Side-chain swaps in a minibinder against an AtpZ/AtpI family protein

The starting design was an 81-residue minibinder that laid two helices against a largely hydrophobic, helical target, an AtpZ/AtpI family protein (possibly just one domain of it) from Candidatus Peregrinibacteria. All structures and binding changes described here are computational predictions, not experimental observations.

Target sequence: MVQRSIAADLLLAVRLAWSLGYIIALPAVLFGFGGAYLDRTFGTSPWFILPSLALAMGISAVGVYRKLREIISGL

Starting design: SDEETAKYIQKHLAITAKIAAKILLYLKKKYGGNKEVTEKLVKALEALTPVYASTAGFFDPAVAPEYEKFRDEVLKELLKD

Folding the sequences together gives this model.
Amino acid sequence: MVQRSIAADLLLAVRLAWSLGYIIALPAVLFGFGGAYLDRTFGTSPWFILPSLALAMGISAVGVYRKLREIISGL
Amino acid sequence: SDEETAKYIQKHLAITAKIAAKILLYLKKKYGGNKEVTEKLVKALEALTPVYASTAGFFDPAVAPEYEKFRDEVLKELLKD
Repeated sequence: MVQRSIAADLLLAVRLAWSLGYIIALPAVLFGFGGAYLDRTFGTSPWFILPSLALAMGISAVGVYRKLREIISGL
Repeated sequence: SDEETAKYIQKHLAITAKIAAKILLYLKKKYGGNKEVTEKLVKALEALTPVYASTAGFFDPAVAPEYEKFRDEVLKELLKD
């Protein structure tokens, strides 16, 4: 870990994958199943899941943009 | 049904993968004069790919290789001058 570039590269890759993972996966799963739940409850398929996933898409797009800007500006 | 929900999530993930690729290419165009920026964007692409392959592959494992192919296409564009 001290200053070997291989170890530093692995830590960065793991941290990056973890951060991007929940930025993408968490909204998709929560809003996908949340919207589906509402559709089943009100019998309105697909009228809740589609706007729900559109919102998740916006959240993930902003999150990815902000994370990538952070990486670039982090020197 | 759960199958129908999984199909909507799969389509959502495919669209967000394309959006993420557009963000990467936009940042490359805007800041890619610095080779270090391009290297960081390549590392981000390589980190994004297993996220999409794992998340989509959880619902349908057959989909994961499509994200590897997409990664290769985006990488080619990212390294273009």

Binder helix 1 began with a salt bridge from D2 to target R40. Its Y8 lay against target I49 and L50, H12 sat among target A28, L53, A56 and M57, and L27 and Y31 reached the target's C-terminal end around I72. Helix 2 ran back from there, bringing binder L48, V51 and Y52 to the target stretch from L20 to I24, and F59 to target F33. Each new design was built on the best so far, the working design, and compared with it.

1. Y8I was predicted to weaken binding greatly. The tyrosine on helix 1 had covered target I49 and L50, and with isoleucine the model could not place the binder reliably. Both residues are hydrophobic, so the reach and broad face of the ring were probably what mattered. The starting sequence remained the working design.

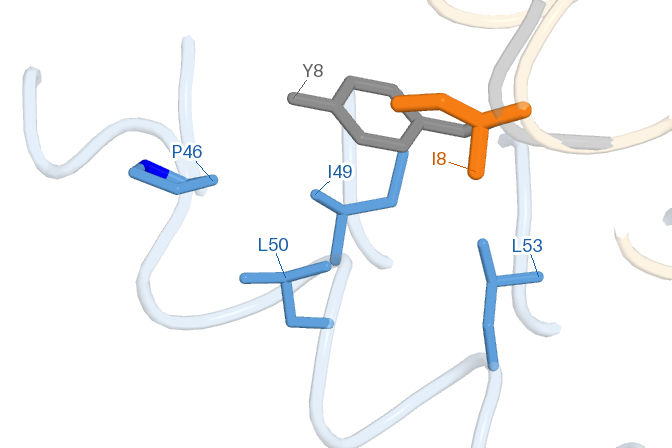
Binder swap Y8I beside target P46, I49, L50 and L53, with the old side chain gray, the new one orange and target residues blue. Dashes in these pictures mark polar contacts in a single prediction; the description keeps to bonds found in a majority of the models.

2. K22A left the modelled interaction essentially unchanged. Neither lysine nor alanine at this helix 1 position engaged the target consistently, so there was apparently little to lose. The swap was not kept.

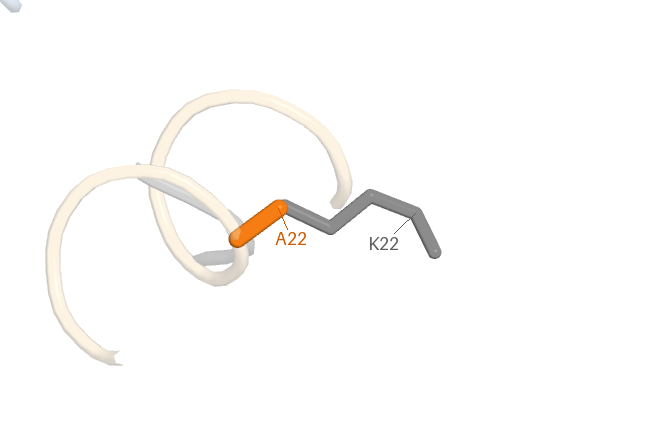
Binder swap K22A, with no target residue near enough to draw.

3. With A17P, A44L and V51L, the design was far less likely to bind, by the model. No dependable arrangement of the complex emerged. Binder A17 had made no lasting contact, but proline in mid-helix removes a backbone hydrogen bond. On helix 2, A44 had grazed target L16, L20 and L68, while V51 had nestled against target L20, G21 and I24, and leucine might have crowded either spot. Any of these could have been responsible, and all were dropped.

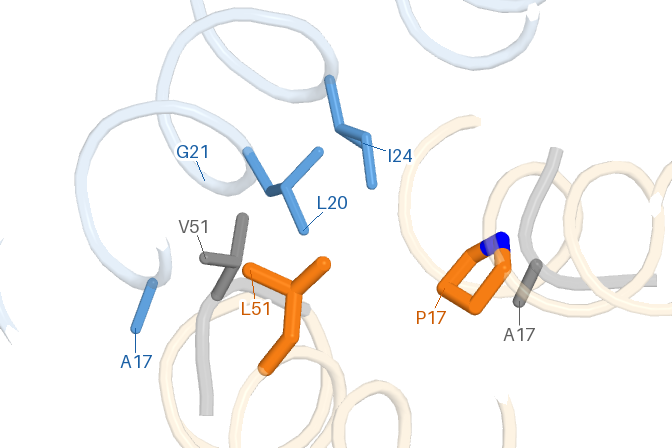
Binder swaps V51L and A17P, with target A17, L20, G21 and I24.

4. P50V was predicted to strengthen binding. Neither residue held a contact with the target, although binder L27, some distance away, picked up target R69. The local contacts did not explain the gain, but restoring a backbone NH may have steadied helix 2 right beside V51. This became the working design.

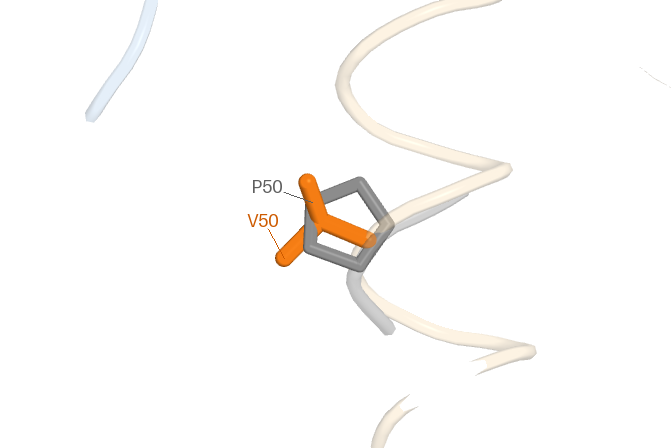
Binder swap P50V, with no target residue within drawing range.

5. K11A made no appreciable difference to predicted binding. Although next in sequence to binder H12, this position stayed clear of the target as either lysine or alanine. The working design was unchanged.

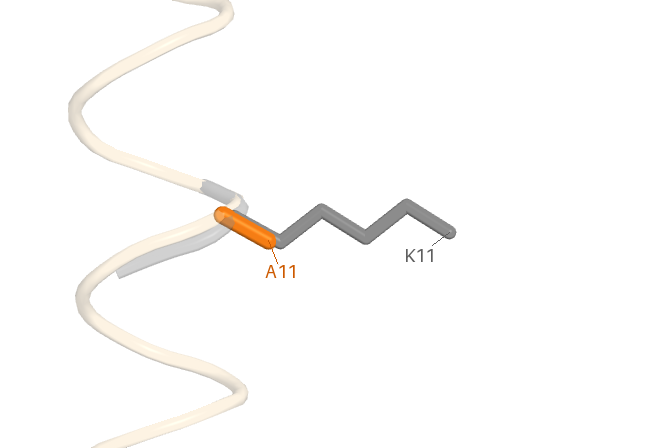
Binder swap K11A, with no target residue close enough to show.

6. When Q10L, K11A and A20S were combined, the modelled interaction got stronger. Binder positions 10 and 11 remained off the interface, and serine at 20 only brushed target V64, as alanine had. Elsewhere, binder L27 gained target Y65 and F59 gained target V29, while T16 lost target M57, suggesting a small change in how the helices were seated. K11A had been neutral alone, which pointed to the other swaps or to the combination without singling one out. All three joined P50V in the working design.

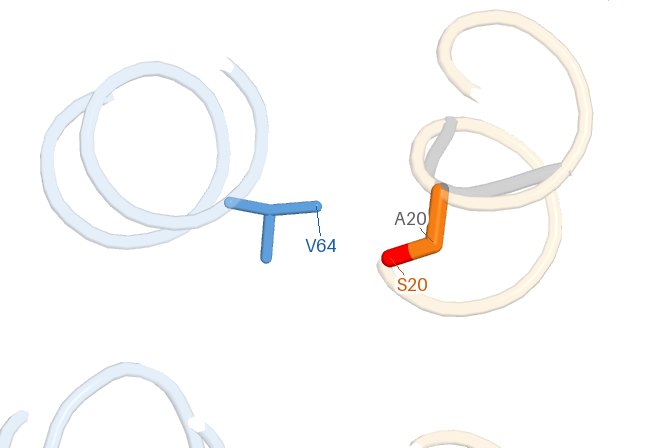
Binder swap A20S next to target V64.

7. S1D, H12F and A44I together made the modelled interaction much weaker. Phenylalanine kept the histidine's neighbours, target A28, L53, A56 and M57, but could not make its hydrogen bond to the L53 backbone. Isoleucine at 44 pressed against target L68 and I71, whereas binder position 1 still only skimmed target R40. Binder I23, L27 and K40 also gave up contacts. The missing hydrogen bond and the added bulk at 44 were both plausible causes, and the design was discarded.

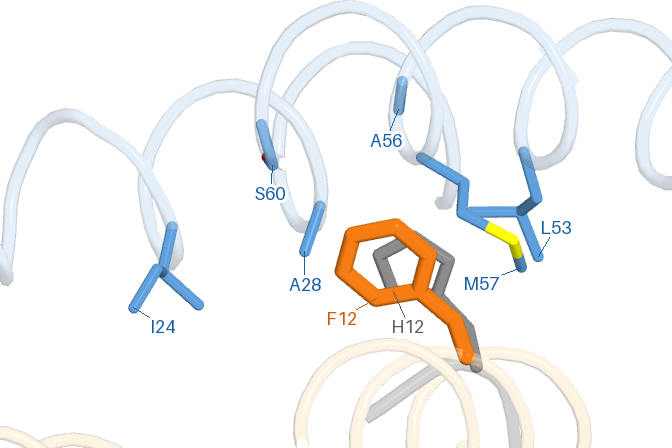
Binder swap H12F among target I24, A28, L53, A56, M57 and S60.

8. L24Y made the design less likely to bind, by the model. Tyrosine met target L68 just as leucine had, but nearby on helix 1, I23 lost target V64 and Y26 lost target Y65. The larger ring may have propped this stretch of helix away from the target, and leucine was retained.

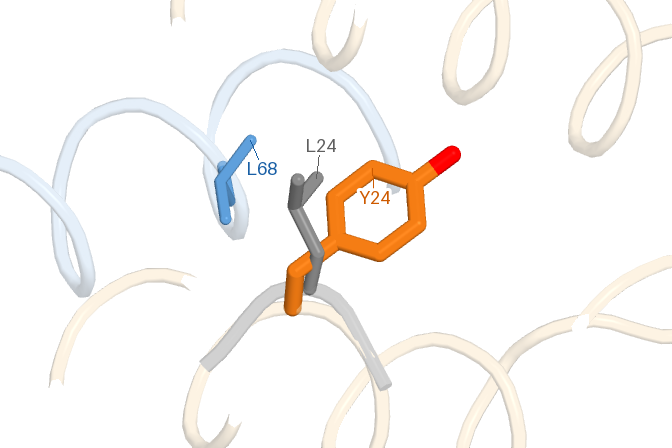
Binder swap L24Y against target L68.

9. For E4M, Y26Q and L41V, predicted binding stayed about level. Methionine gave up the glutamate's glancing approach to target S45, glutamine lost the tyrosine's contact with target Y65, and valine still reached target I72. Neighbouring contacts reshuffled, with binder K40, for example, moving from target I71 to I72. This end of the interface seemed able to absorb modest changes, but the swaps were not carried forward.

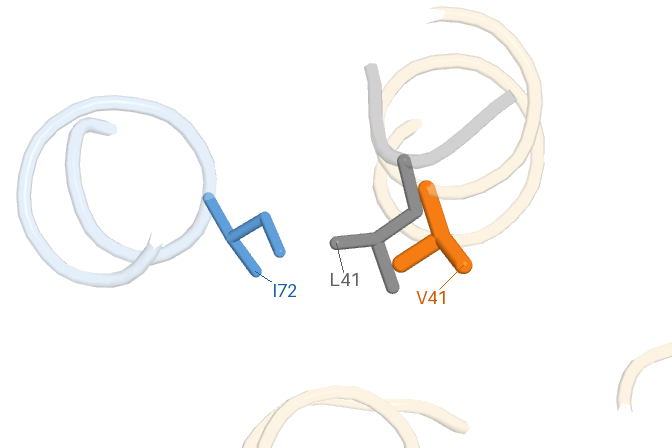
Binder swap L41V beside target I72.

10. H12D was predicted to weaken binding. Aspartate still touched target L53 and M57, but lost A28, A56 and the hydrogen bond to the L53 backbone, while binder L27 slipped off target Y65. A short, negative side chain fills less of a nonpolar pocket and cannot ordinarily donate a hydrogen bond, which probably accounted for the loss. Histidine stayed.

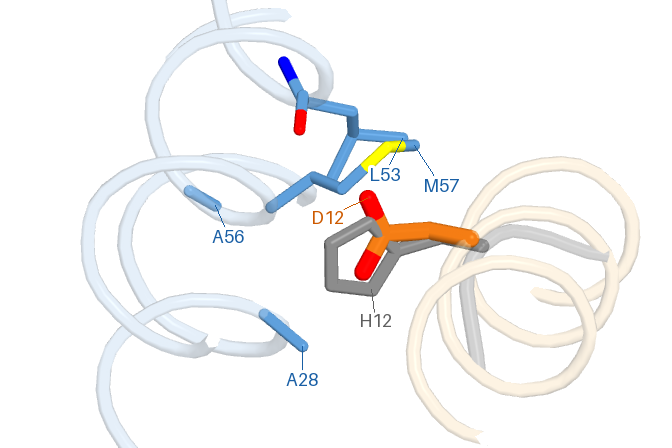
Binder swap H12D with target A28, L53, A56 and M57.

11. The modelled interaction got weaker with D2E, L41G and T55I. Despite having the same charge, glutamate did not maintain the salt bridge to target R40. Glycine, which lacks a side chain and tends to destabilize helices, hardly reached target I72, and binder V37 lost that residue too. Isoleucine at 55 added target I24 to the existing A25 contact. The losses presumably outweighed any gain, and the set was left behind.

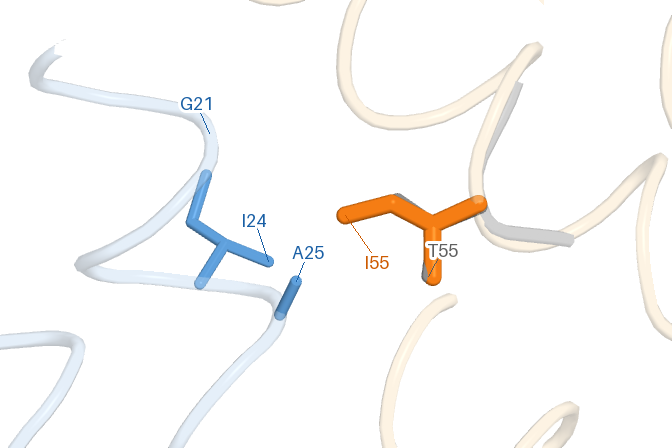
Binder swap T55I near target G21, I24 and A25.

12. H12Y, L27F and L41M were predicted to weaken binding sharply. Yet tyrosine kept the histidine's nonpolar neighbours and traded the bond to the target's L53 backbone for hydrogen bonds to its I24 backbone and S60. Phenylalanine at 27 added target R69, and methionine held on to target I72. Meanwhile binder I19, I23 and Y26 lost target M57, A61 and Y65 respectively, so the larger rings may have shifted helix 1. New contacts at the swapped sites were no guarantee of a better fit, and none of the swaps was kept.

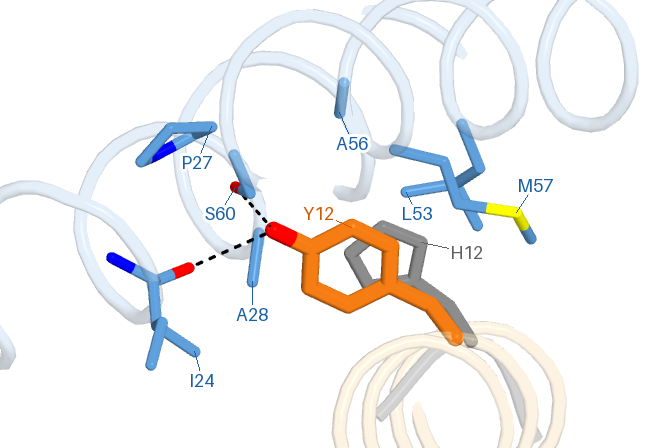
Binder swap H12Y surrounded by target I24, P27, A28, L53, A56, M57 and S60.

13. With E39Q, K40M and L48E, the design was about as likely to bind as before, by the model. Binder position 39 stayed out of contact. Methionine at 40 gave up the lysine's hydrogen bond to the target's I71 backbone but spread across target L68, I71 and I72. Glutamate at 48 only grazed target L20, which leucine had met firmly. A gain at 40 might have masked a cost at 48, though this was not tested separately. The working design stood.

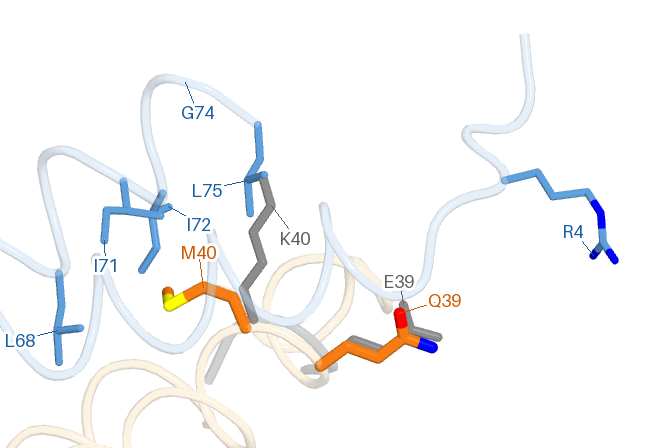
Binder swaps K40M and E39Q, with target R4, L68, I71, I72, G74 and L75.

14. S1A, L27P and Y52F caused a large drop in predicted binding. Alanine lost only a marginal contact with target R40, and phenylalanine lay against target I24 as tyrosine had. Proline still met target L68 and I72 but lost Y65, and binder L24, Y26 and L41 lost their partners too. Distortion of helix 1 by proline was the likeliest explanation, though unproven, and the swaps were dropped.

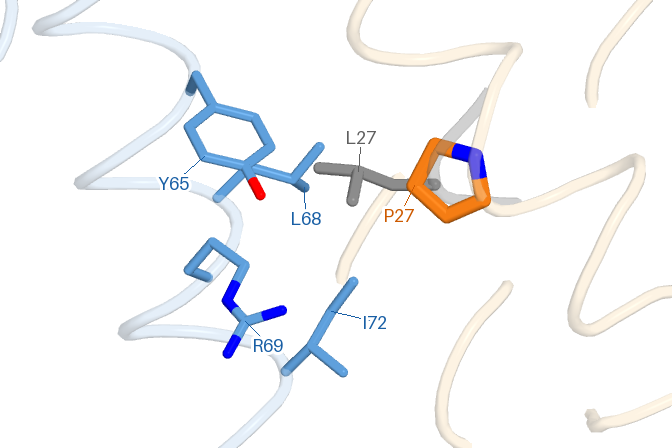
Binder swap L27P facing target Y65, L68, R69 and I72.

15. L48K left the design less likely to bind, by the model. Lysine made only faint contact with target L20, and the salt bridge from binder K43 to target D9 disappeared, as did the contacts of binder Y26 and F59 with target Y65 and V29. Like glutamate earlier, lysine seemed a poor partner for this greasy patch, and here no other swap could compensate. Leucine remained.

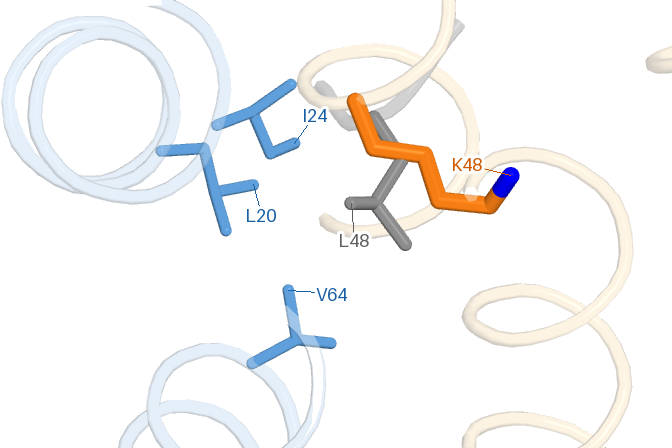
Binder swap L48K near target L20, I24 and V64.

16. With D2N, L13V and V51L, the modelled interaction got far weaker. The model found no convincing placement for the binder. Asparagine removed the charge that had paired with target R40, and valine replaced a leucine that had only skimmed target I24 and A28. Binder V51 had fitted against target A17, L20, G21 and I24. Both designs containing V51L lost a reliable placement, hinting at a tight space, but the swap was never tried alone. These changes were discarded.

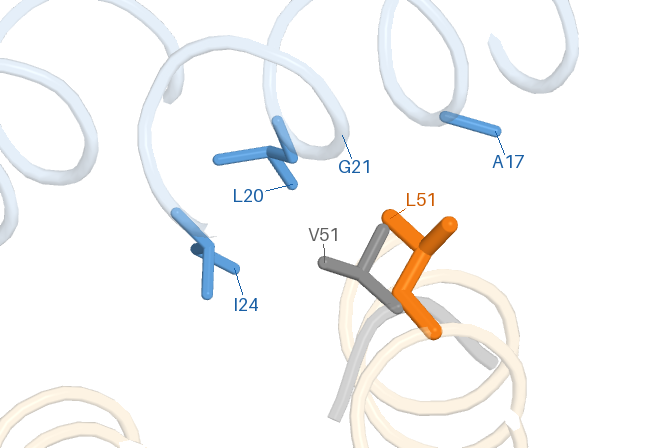
Binder swap V51L against target A17, L20, G21 and I24.

The best design overall was design 6, carrying Q10L, K11A, A20S and P50V. It was predicted to bind far more strongly than the start, with a confidently modelled interface.

Final design: SDEETAKYILAHLAITAKISAKILLYLKKKYGGNKEVTEKLVKALEALTVVYASTAGFFDPAVAPEYEKFRDEVLKELLKD

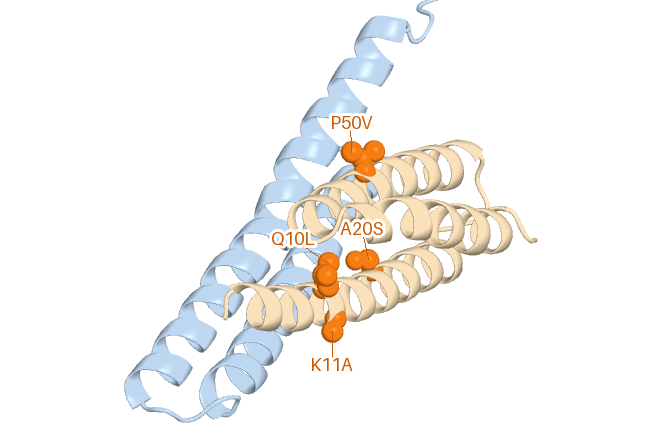
The whole final complex, with the target pale blue, the binder pale orange and side chains that differ from the start as orange spheres.

Against this target, the predictions favored a long hydrophobic contact with a few well-placed polar groups. On binder helix 1, they favored an aromatic ring at 8 over target I49 and L50, and histidine at 12, which both filled its pocket and bonded to the target's L53 backbone. Leucine suited 24, facing target L68, and probably 27 as well. On helix 2, they favored a nonpolar residue at 48 against target L20 and, less certainly, compact residues at 44 and 51 and a hydrophobic side chain at 41. The best model also paired binder D2 and K43 with target R40 and D9.

The predictions argued against aspartate at 12, tyrosine at 24 and lysine at 48. From combined swaps only, they also cautioned against larger rings at 12, glycine at 41 and prolines within helix 1. The predicted gains came from positions with little or no target contact, including removal of the proline at 50, which suggested preserving the contact residues and refining the helices that present them.